A binder for this site on the MftR C-terminal domain-containing protein from Anaeromyxobacter has to cover nonpolar side chains, spread over helices and loops, while accommodating the polar and charged groups among them. The starting design is an 86-residue minibinder that meets the site with its second and third helices. All structures and binding outcomes described here come from computational prediction, not from measurement.

Target sequence: MLDAVMIGGRELRPAPLTLRGIHALMKAGHVSKLPGYAELPDHEQLVLMVGFVAAALGVEESWLWDNVGVADFDALRRLFEGVLLASRLVGEKPEPGEAVSR

Starting binder sequence: SDVLEMSEEELRELMASMGPEGLVEFLFSVIREIMERKRERRRRREEGEEEAAEEAEEEEEALKRIFEIVDNELERYLEAAEQAAQ

In silico complex, binder last:
């Protein structure tokens, strides 16, 4: 079970990406940046996190930009990481090269 | 075999039998592999071991090839699904 966070007075819960959400993130160029995400400039990291969270949760990006304050950055990062876990883009423990078995 | 070393033609043959969910799962597995390799190289660098800059370049190129195939196939699938629903 993935933990919810509070942003802008709303409780937001990680959810897996849909095919439409993944397609939107691919067209925005966000998916190709994911492997090196931690090494991106801070602004690019934020754009990526907002994009993934918006696509996964069905929340407007504009709402996130309007409601994520400096005090919310850690919560947004946790929410983004939860979206990655829910979508099976990362494991809860590091596992080298293991394919998704579903 | 190592999918990061496959040519575009070999990748298209491998991926041709996958549906849209399978293509996404494959892309995600490649992303996870690259993330793990980057994390391991960072750990070795912090321990003073030899750098592997050539590996990072190969990973980026391989990911671009796989990404383009998935992007094209997924776009075609979604367009066809939307037209059938109209």
């Amino acid at each position: 079970m993935l933990d919810a966070v509070m942003i802008g007075g709303r409780e937001l819960r990680p959810a897996p990406l849909t095919l439409r959400g993944i397609h939107a993130l691919m067209k925005a160029g966000h998916v190709s940046k994911l492997p090196g995400y931690a090494e991106l400039p801070d602004h690019e990291q934020l754009v990526l996190m907002v994009g993934f969270v918006a696509a996964a949760l069905g929340v407007e990006e504009s709402w996130l930009w309007d409601n994520v304050g400096v005090a919310d950055f850690d919560a947004l990062r946790r929410l983004f990481e939860g979206v990655l876990l829910a979508s099976r883009l990362v494991g809860e423990k590091p596992e080298p090269g293991e394919a998704v078995s579903r | 075999s190592d999918v990061l070393e496959m040519s575009e033609e070999e990748l298209r043959e491998l991926m041709a039998s996958m549906g849209p969910e399978g293509l996404v799962e494959f892309l995600f597995s490649v992303i996870r592999e690259i993330m793990e390799r980057k994390r391991e190289r960072r750990r070795r660098r912090e321990e003073g071991e030899e750098e592997a800059a050539e590996e990072a370049e190969e990973e980026e190129e391989a990911l671009k090839r796989i990404f383009e195939i998935v992007d094209n196939e997924l776009e075609r699938y979604l367009e066809a699904a939307e037209q059938a629903a109209q």

Every mutation is in the binder, and each step is made on, and compared with, the current lead, initially the starting design.

Step 1 combines Glu21→Tyr in helix 2 with Tyr77→Met in helix 3. Glu21 rests against target Leu19, whereas Tyr77 has no lasting contact. The pair comes out behind in the prediction and is dropped. Tyr21 still touches Leu19 and Met77 finds no partner, so the contacts explain neither the loss nor which mutation causes it.

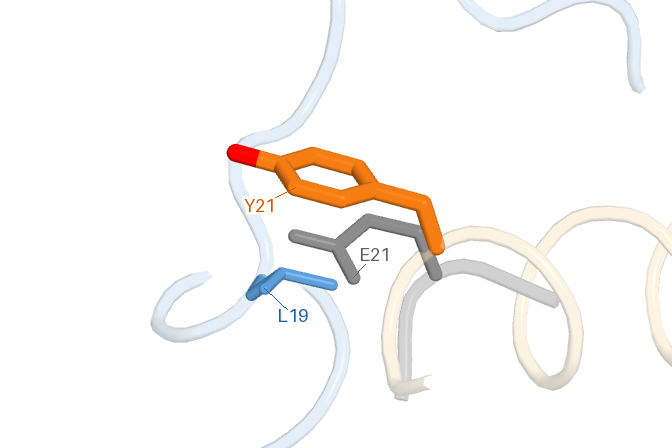
Glu21→Tyr beside target Leu19, with the old side chain in gray, the new one in orange and target residues in blue. Only one of the repeated predictions is pictured each time, with dashes for its possible hydrogen bonds; the discussion ignores those that don't recur across predictions.

Step 2 reverses a charge with Glu36→Arg, at a helix 2 position without a steady target contact. The modelled interaction gets weaker. Arg36 also has no partner. Binder Lys38 and Arg41 gain salt bridges to target Glu39, but binder Leu27 and Phe67 lose target Met26, and binder Leu63 loses target Pro35. Any effect seems indirect.

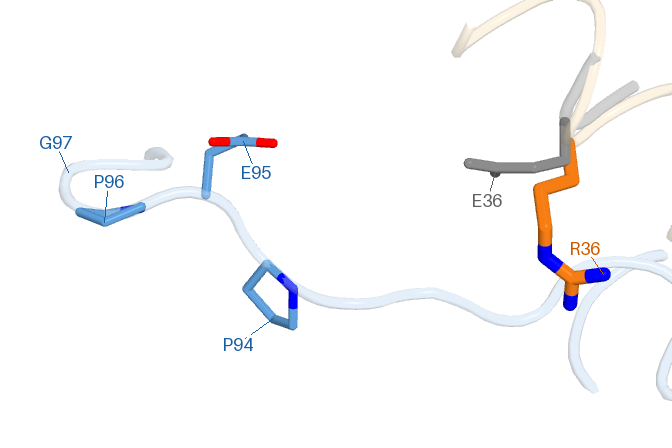
Glu36→Arg with target Pro94, Glu95, Pro96 and Gly97.

In step 3, Phe28→Glu replaces a helix 2 ring that lies against target Ile22 and Leu89. The variant is a poorer predicted binder. Glu28 contacts the target loop from Arg88 to Val90 and hydrogen-bonds to the Gly91 backbone, but misses Ile22. Binder Arg32 also loses its hydrogen bond to the target Arg88 backbone. A carboxylate is probably ill suited to a place between hydrophobic side chains.

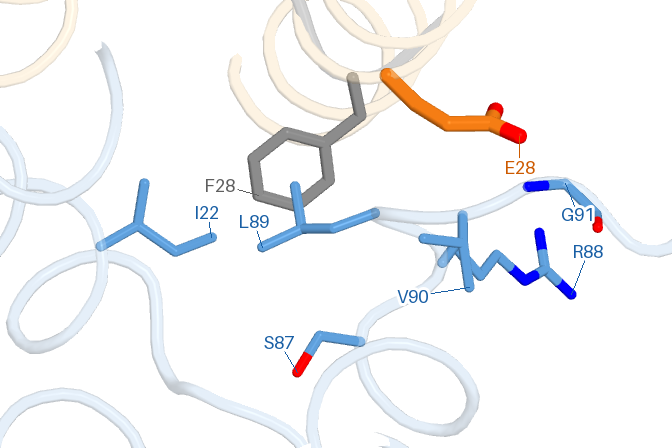
Phe28→Glu with target Ile22 and the stretch from Ser87 to Gly91.

Step 4 pairs Ile31→Tyr with Phe67→Ile. Ile31, in helix 2, touches target Leu34, Pro35 and Leu89; Phe67, in helix 3, covers target Met26, Val31 and Ser32. The result is inferior by the score. The binder shifts, Tyr31 moves onto target Val31 and Ser32, Ile67 only grazes Met26, and binder Arg32 loses its hold on the loop. Added bulk at one position and shorter reach at the other could each disturb the fit.

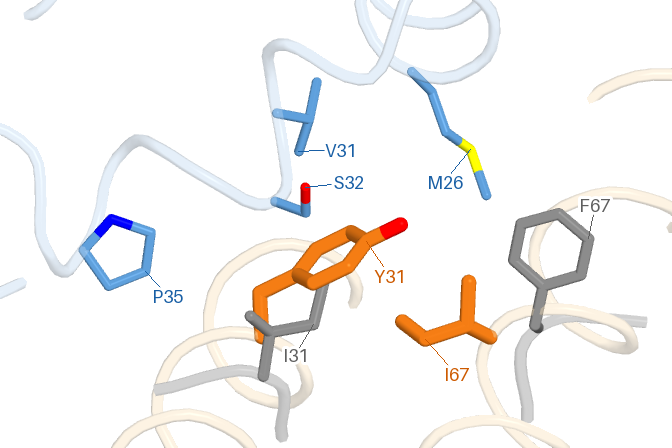
Ile31→Tyr and Phe67→Ile near target Met26, Val31, Ser32 and Pro35, with the old binder superposed on the new pose.

Step 5, Phe28→Leu, puts a smaller hydrophobe in place of the ring between target Ile22 and Leu89. This is predicted to be damaging. Leu28 keeps Leu89 but loses Ile22, and a new salt bridge from binder Asp71 to target Lys27 does not make up the difference. Hydrophobicity alone appears insufficient without the ring's reach.

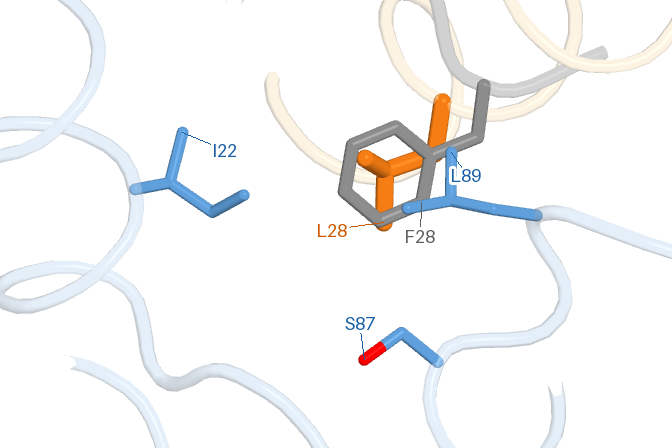
Phe28→Leu with target Ile22, Ser87 and Leu89.

Step 6 introduces Val70→Lys where helix 3 leans on target Met26. The variant comes out far behind in the prediction. No reliable binding arrangement emerges, so new contacts cannot be read. Plausibly, a long, charged side chain is hard to accommodate against methionine where compact valine fits.

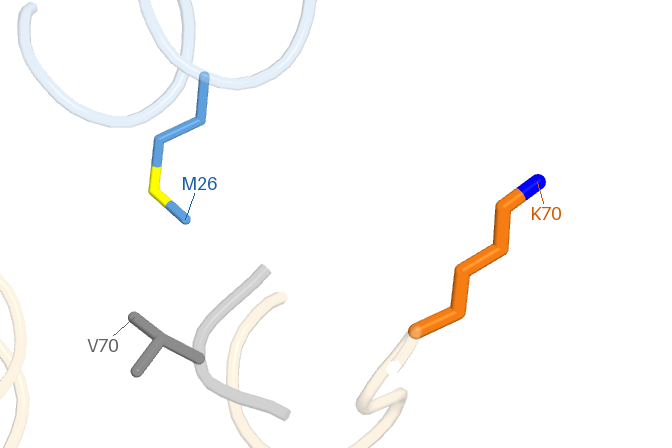
Val70→Lys near target Met26, with the variant superposed on the earlier design's pose.

Step 7, Glu75→Gln, neutralizes a helix 3 residue in contact with target His23. The mutation is predicted to be tolerated, with essentially no change, and the current lead stays. Gln75 makes the same contact, suggesting that the negative charge contributes little.

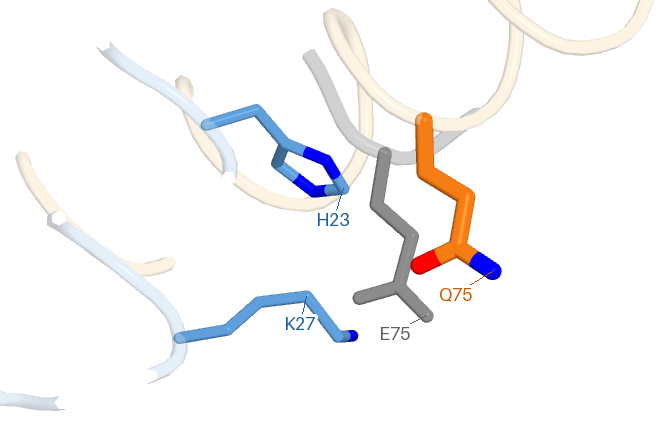
Glu75→Gln with target His23 and Lys27.

Step 8, Asp71→Glu, lengthens a helix 3 side chain that only brushes target His23, Met26 and Lys27. The modelled interaction gets stronger, and this design becomes the current lead. The binder settles differently, with Glu71 lightly touching target Met26, Val31 and Ser32. Binder Phe28 adds target Ser87, and binder Lys38 and Arg41 form salt bridges with target Glu39, while some nonpolar contacts lapse. The benefit may lie in the overall repositioning, since the same salt bridges accompanied a loss in step 2.

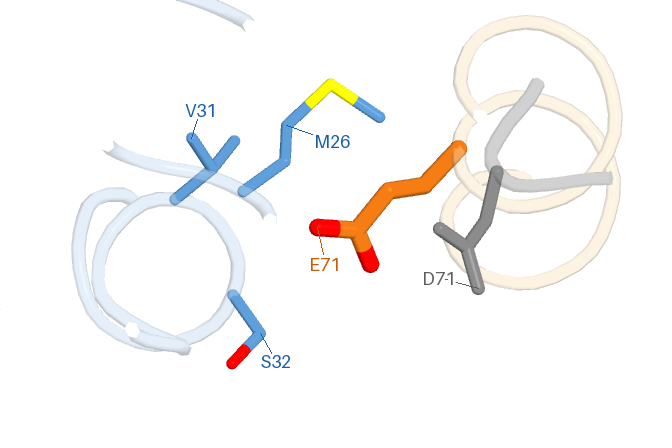
Asp71→Glu near target Met26, Val31 and Ser32, with the old binder superposed on the new pose.

In step 9, Leu78→Gln makes a helix 3 residue polar where it lies against target His23. The variant is a much poorer predicted binder, and its placement on the target is uncertain. Leucine probably offers the histidine ring a nonpolar surface that an amide cannot replace.

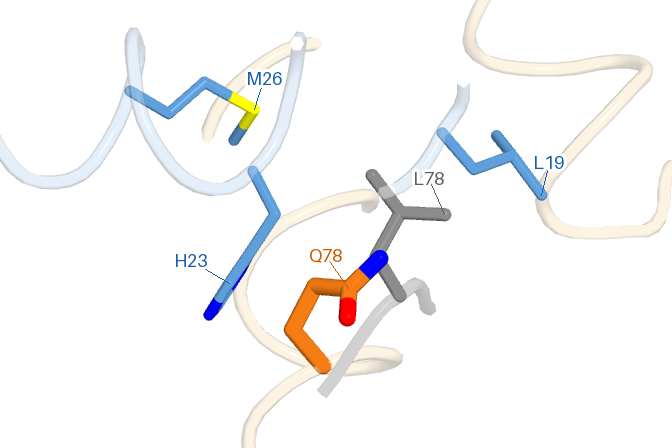
Leu78→Gln with target Leu19, His23 and Met26.

Step 10 is Glu75→Met, at a residue that now rests on target Met26. It is predicted to be advantageous and is carried forward alongside Glu71. Met75 contacts both Met26 and target Lys27. Because glutamine made little difference here, albeit in the earlier pose, the gain more likely reflects added nonpolar packing than charge removal.

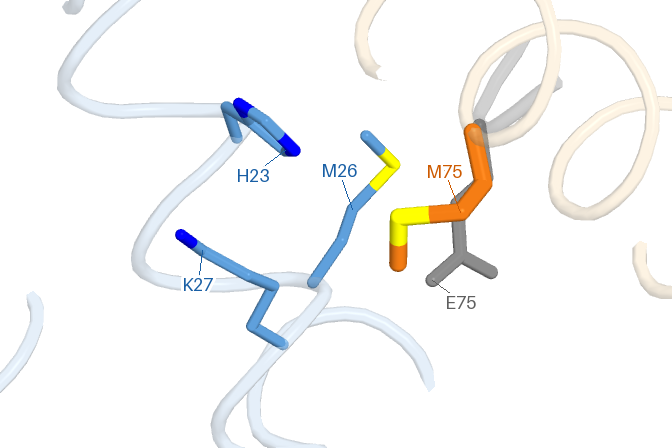
Glu75→Met with target His23, Met26 and Lys27.

Step 11, Glu55→Arg, reverses a charge on a part of helix 3 with no persistent target contact. The variant comes out level in the prediction and is not kept. Arg55 likewise stays clear of the target, which probably explains the indifference.

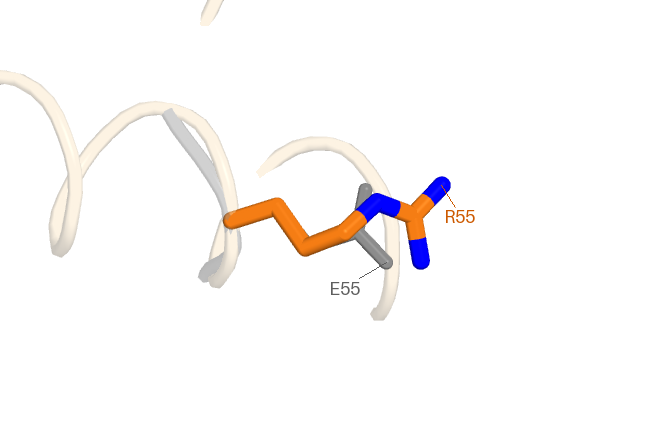
Glu55→Arg, with no target residue close enough to be drawn.

Step 12 shortens a helix 2 side chain with Arg44→Ala; the arginine has no regular partner on the target. The modelled interaction is about the same, and the current lead stands. Ala44 makes no contact either, consistent with a position outside the interface.

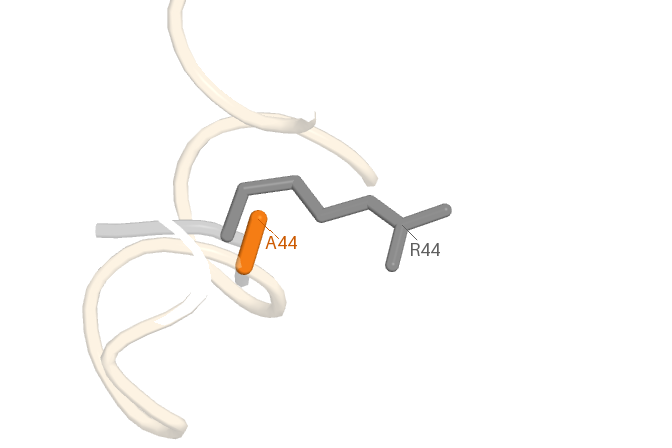
Arg44→Ala, with no target residue near enough to be shown.

Step 13, Phe28→Ile, alters the ring that now spans target Ile22, Ser87 and Leu89. The design is far inferior by the score. Ile28 retains only Leu89. Glutamate, leucine and isoleucine all lose Ile22, which suggests that phenylalanine matters because it bridges the target's helix and loop.

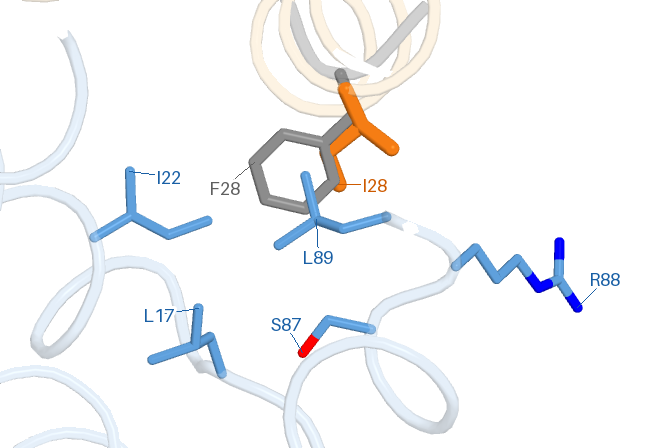
Phe28→Ile with target Leu17, Ile22, Ser87, Arg88 and Leu89.

Step 14 joins Arg32→Tyr and Ile34→Leu in helix 2. Arg32 hydrogen-bonds to the target Arg88 backbone and lies along Leu89, while Ile34 touches target Pro35. Together they are predicted to be highly damaging. Leu34 keeps Pro35, but Tyr32 engages target Val90 and the Gly91 backbone instead, and a hydrogen bond from binder Glu79 to target His23 disappears. Losing arginine's grip on the loop is a likely cause, although neither mutation is tested alone.

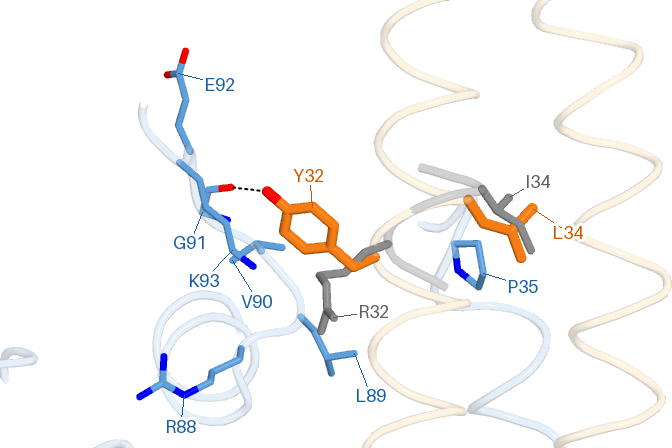
Arg32→Tyr and Ile34→Leu with target Pro35 and the stretch from Arg88 to Lys93.

Step 15, Met35→Arg, puts a charge on a helix 2 residue touching target Pro35, Tyr37 and Val90. The variant comes out behind in the prediction. Arg35 holds on to Pro35 alone, perhaps because its guanidinium group favors water over this largely nonpolar patch.

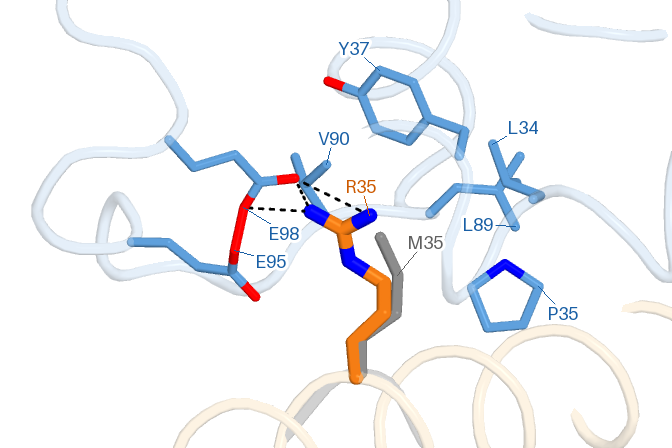
Met35→Arg amid target Leu34, Pro35, Tyr37, Leu89 and Val90.

Step 16 combines Phe67→Met and Glu71→Gln in helix 3. In the current lead, Phe67 contacts target Val31 and Ser32, and Glu71 sits against target Met26. The pair is superior by the score and is adopted. Met67 lies on target Ser32 and Pro35, while Gln71 touches Met26 and Val31 and hydrogen-bonds to Ser32, as does binder Glu68. A flexible methionine may make room for these polar contacts, and a neutral amide may be easier to bury, but the contributions cannot be separated.

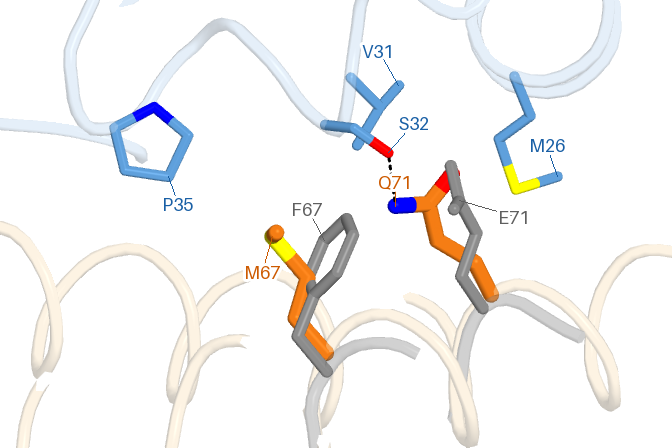
Phe67→Met and Glu71→Gln with target Met26, Val31, Ser32 and Pro35.

The design from step 16 is the best overall. It differs from the start by Phe67→Met, Asp71→Gln (by way of glutamate) and Glu75→Met, and is a far better predicted binder, with a confidently modelled interface.

Final binder sequence: SDVLEMSEEELRELMASMGPEGLVEFLFSVIREIMERKRERRRRREEGEEEAAEEAEEEEEALKRIMEIVQNELMRYLEAAEQAAQ

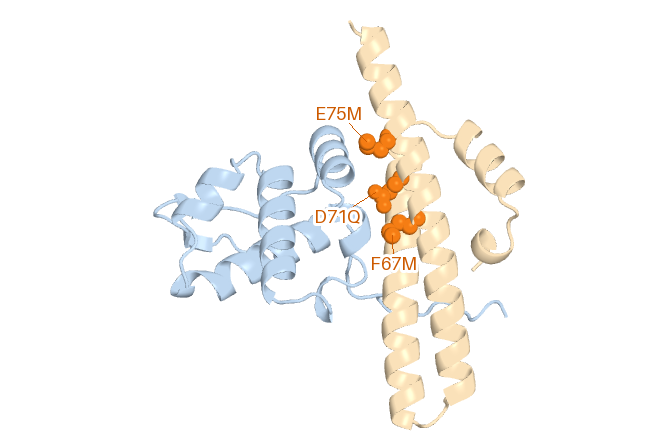
The final complex, with the target in pale blue, the binder in pale orange and side chains that differ from the start as orange spheres.

On binder helix 2, the predictions favor an aromatic ring, Phe28, spanning target Ile22 and Leu89, with nonpolar Ile31, Ile34 and Met35 around target Pro35. Binder Arg32 bonds to the target Arg88 backbone, and binder Lys38 pairs with target Glu39. On helix 3, they favor compact Val70 and nonpolar Met75 and Leu78 toward the target helix bearing His23, Met26 and Lys27. They also favor flexible Met67 together with neutral Gln71, which joins binder Glu68 in hydrogen-bonding to target Ser32.

The predictions disfavor smaller or acidic residues at binder position 28, positive charge at 35 or 70, and a polar amide at 78, as well as the paired replacements tried at 31 and 67 and at 32 and 34. Mutations at 44 and 55, away from the target, offer no predicted gain, and the charge reversal at 36 shows that even a residue without steady contacts can weaken modelled binding.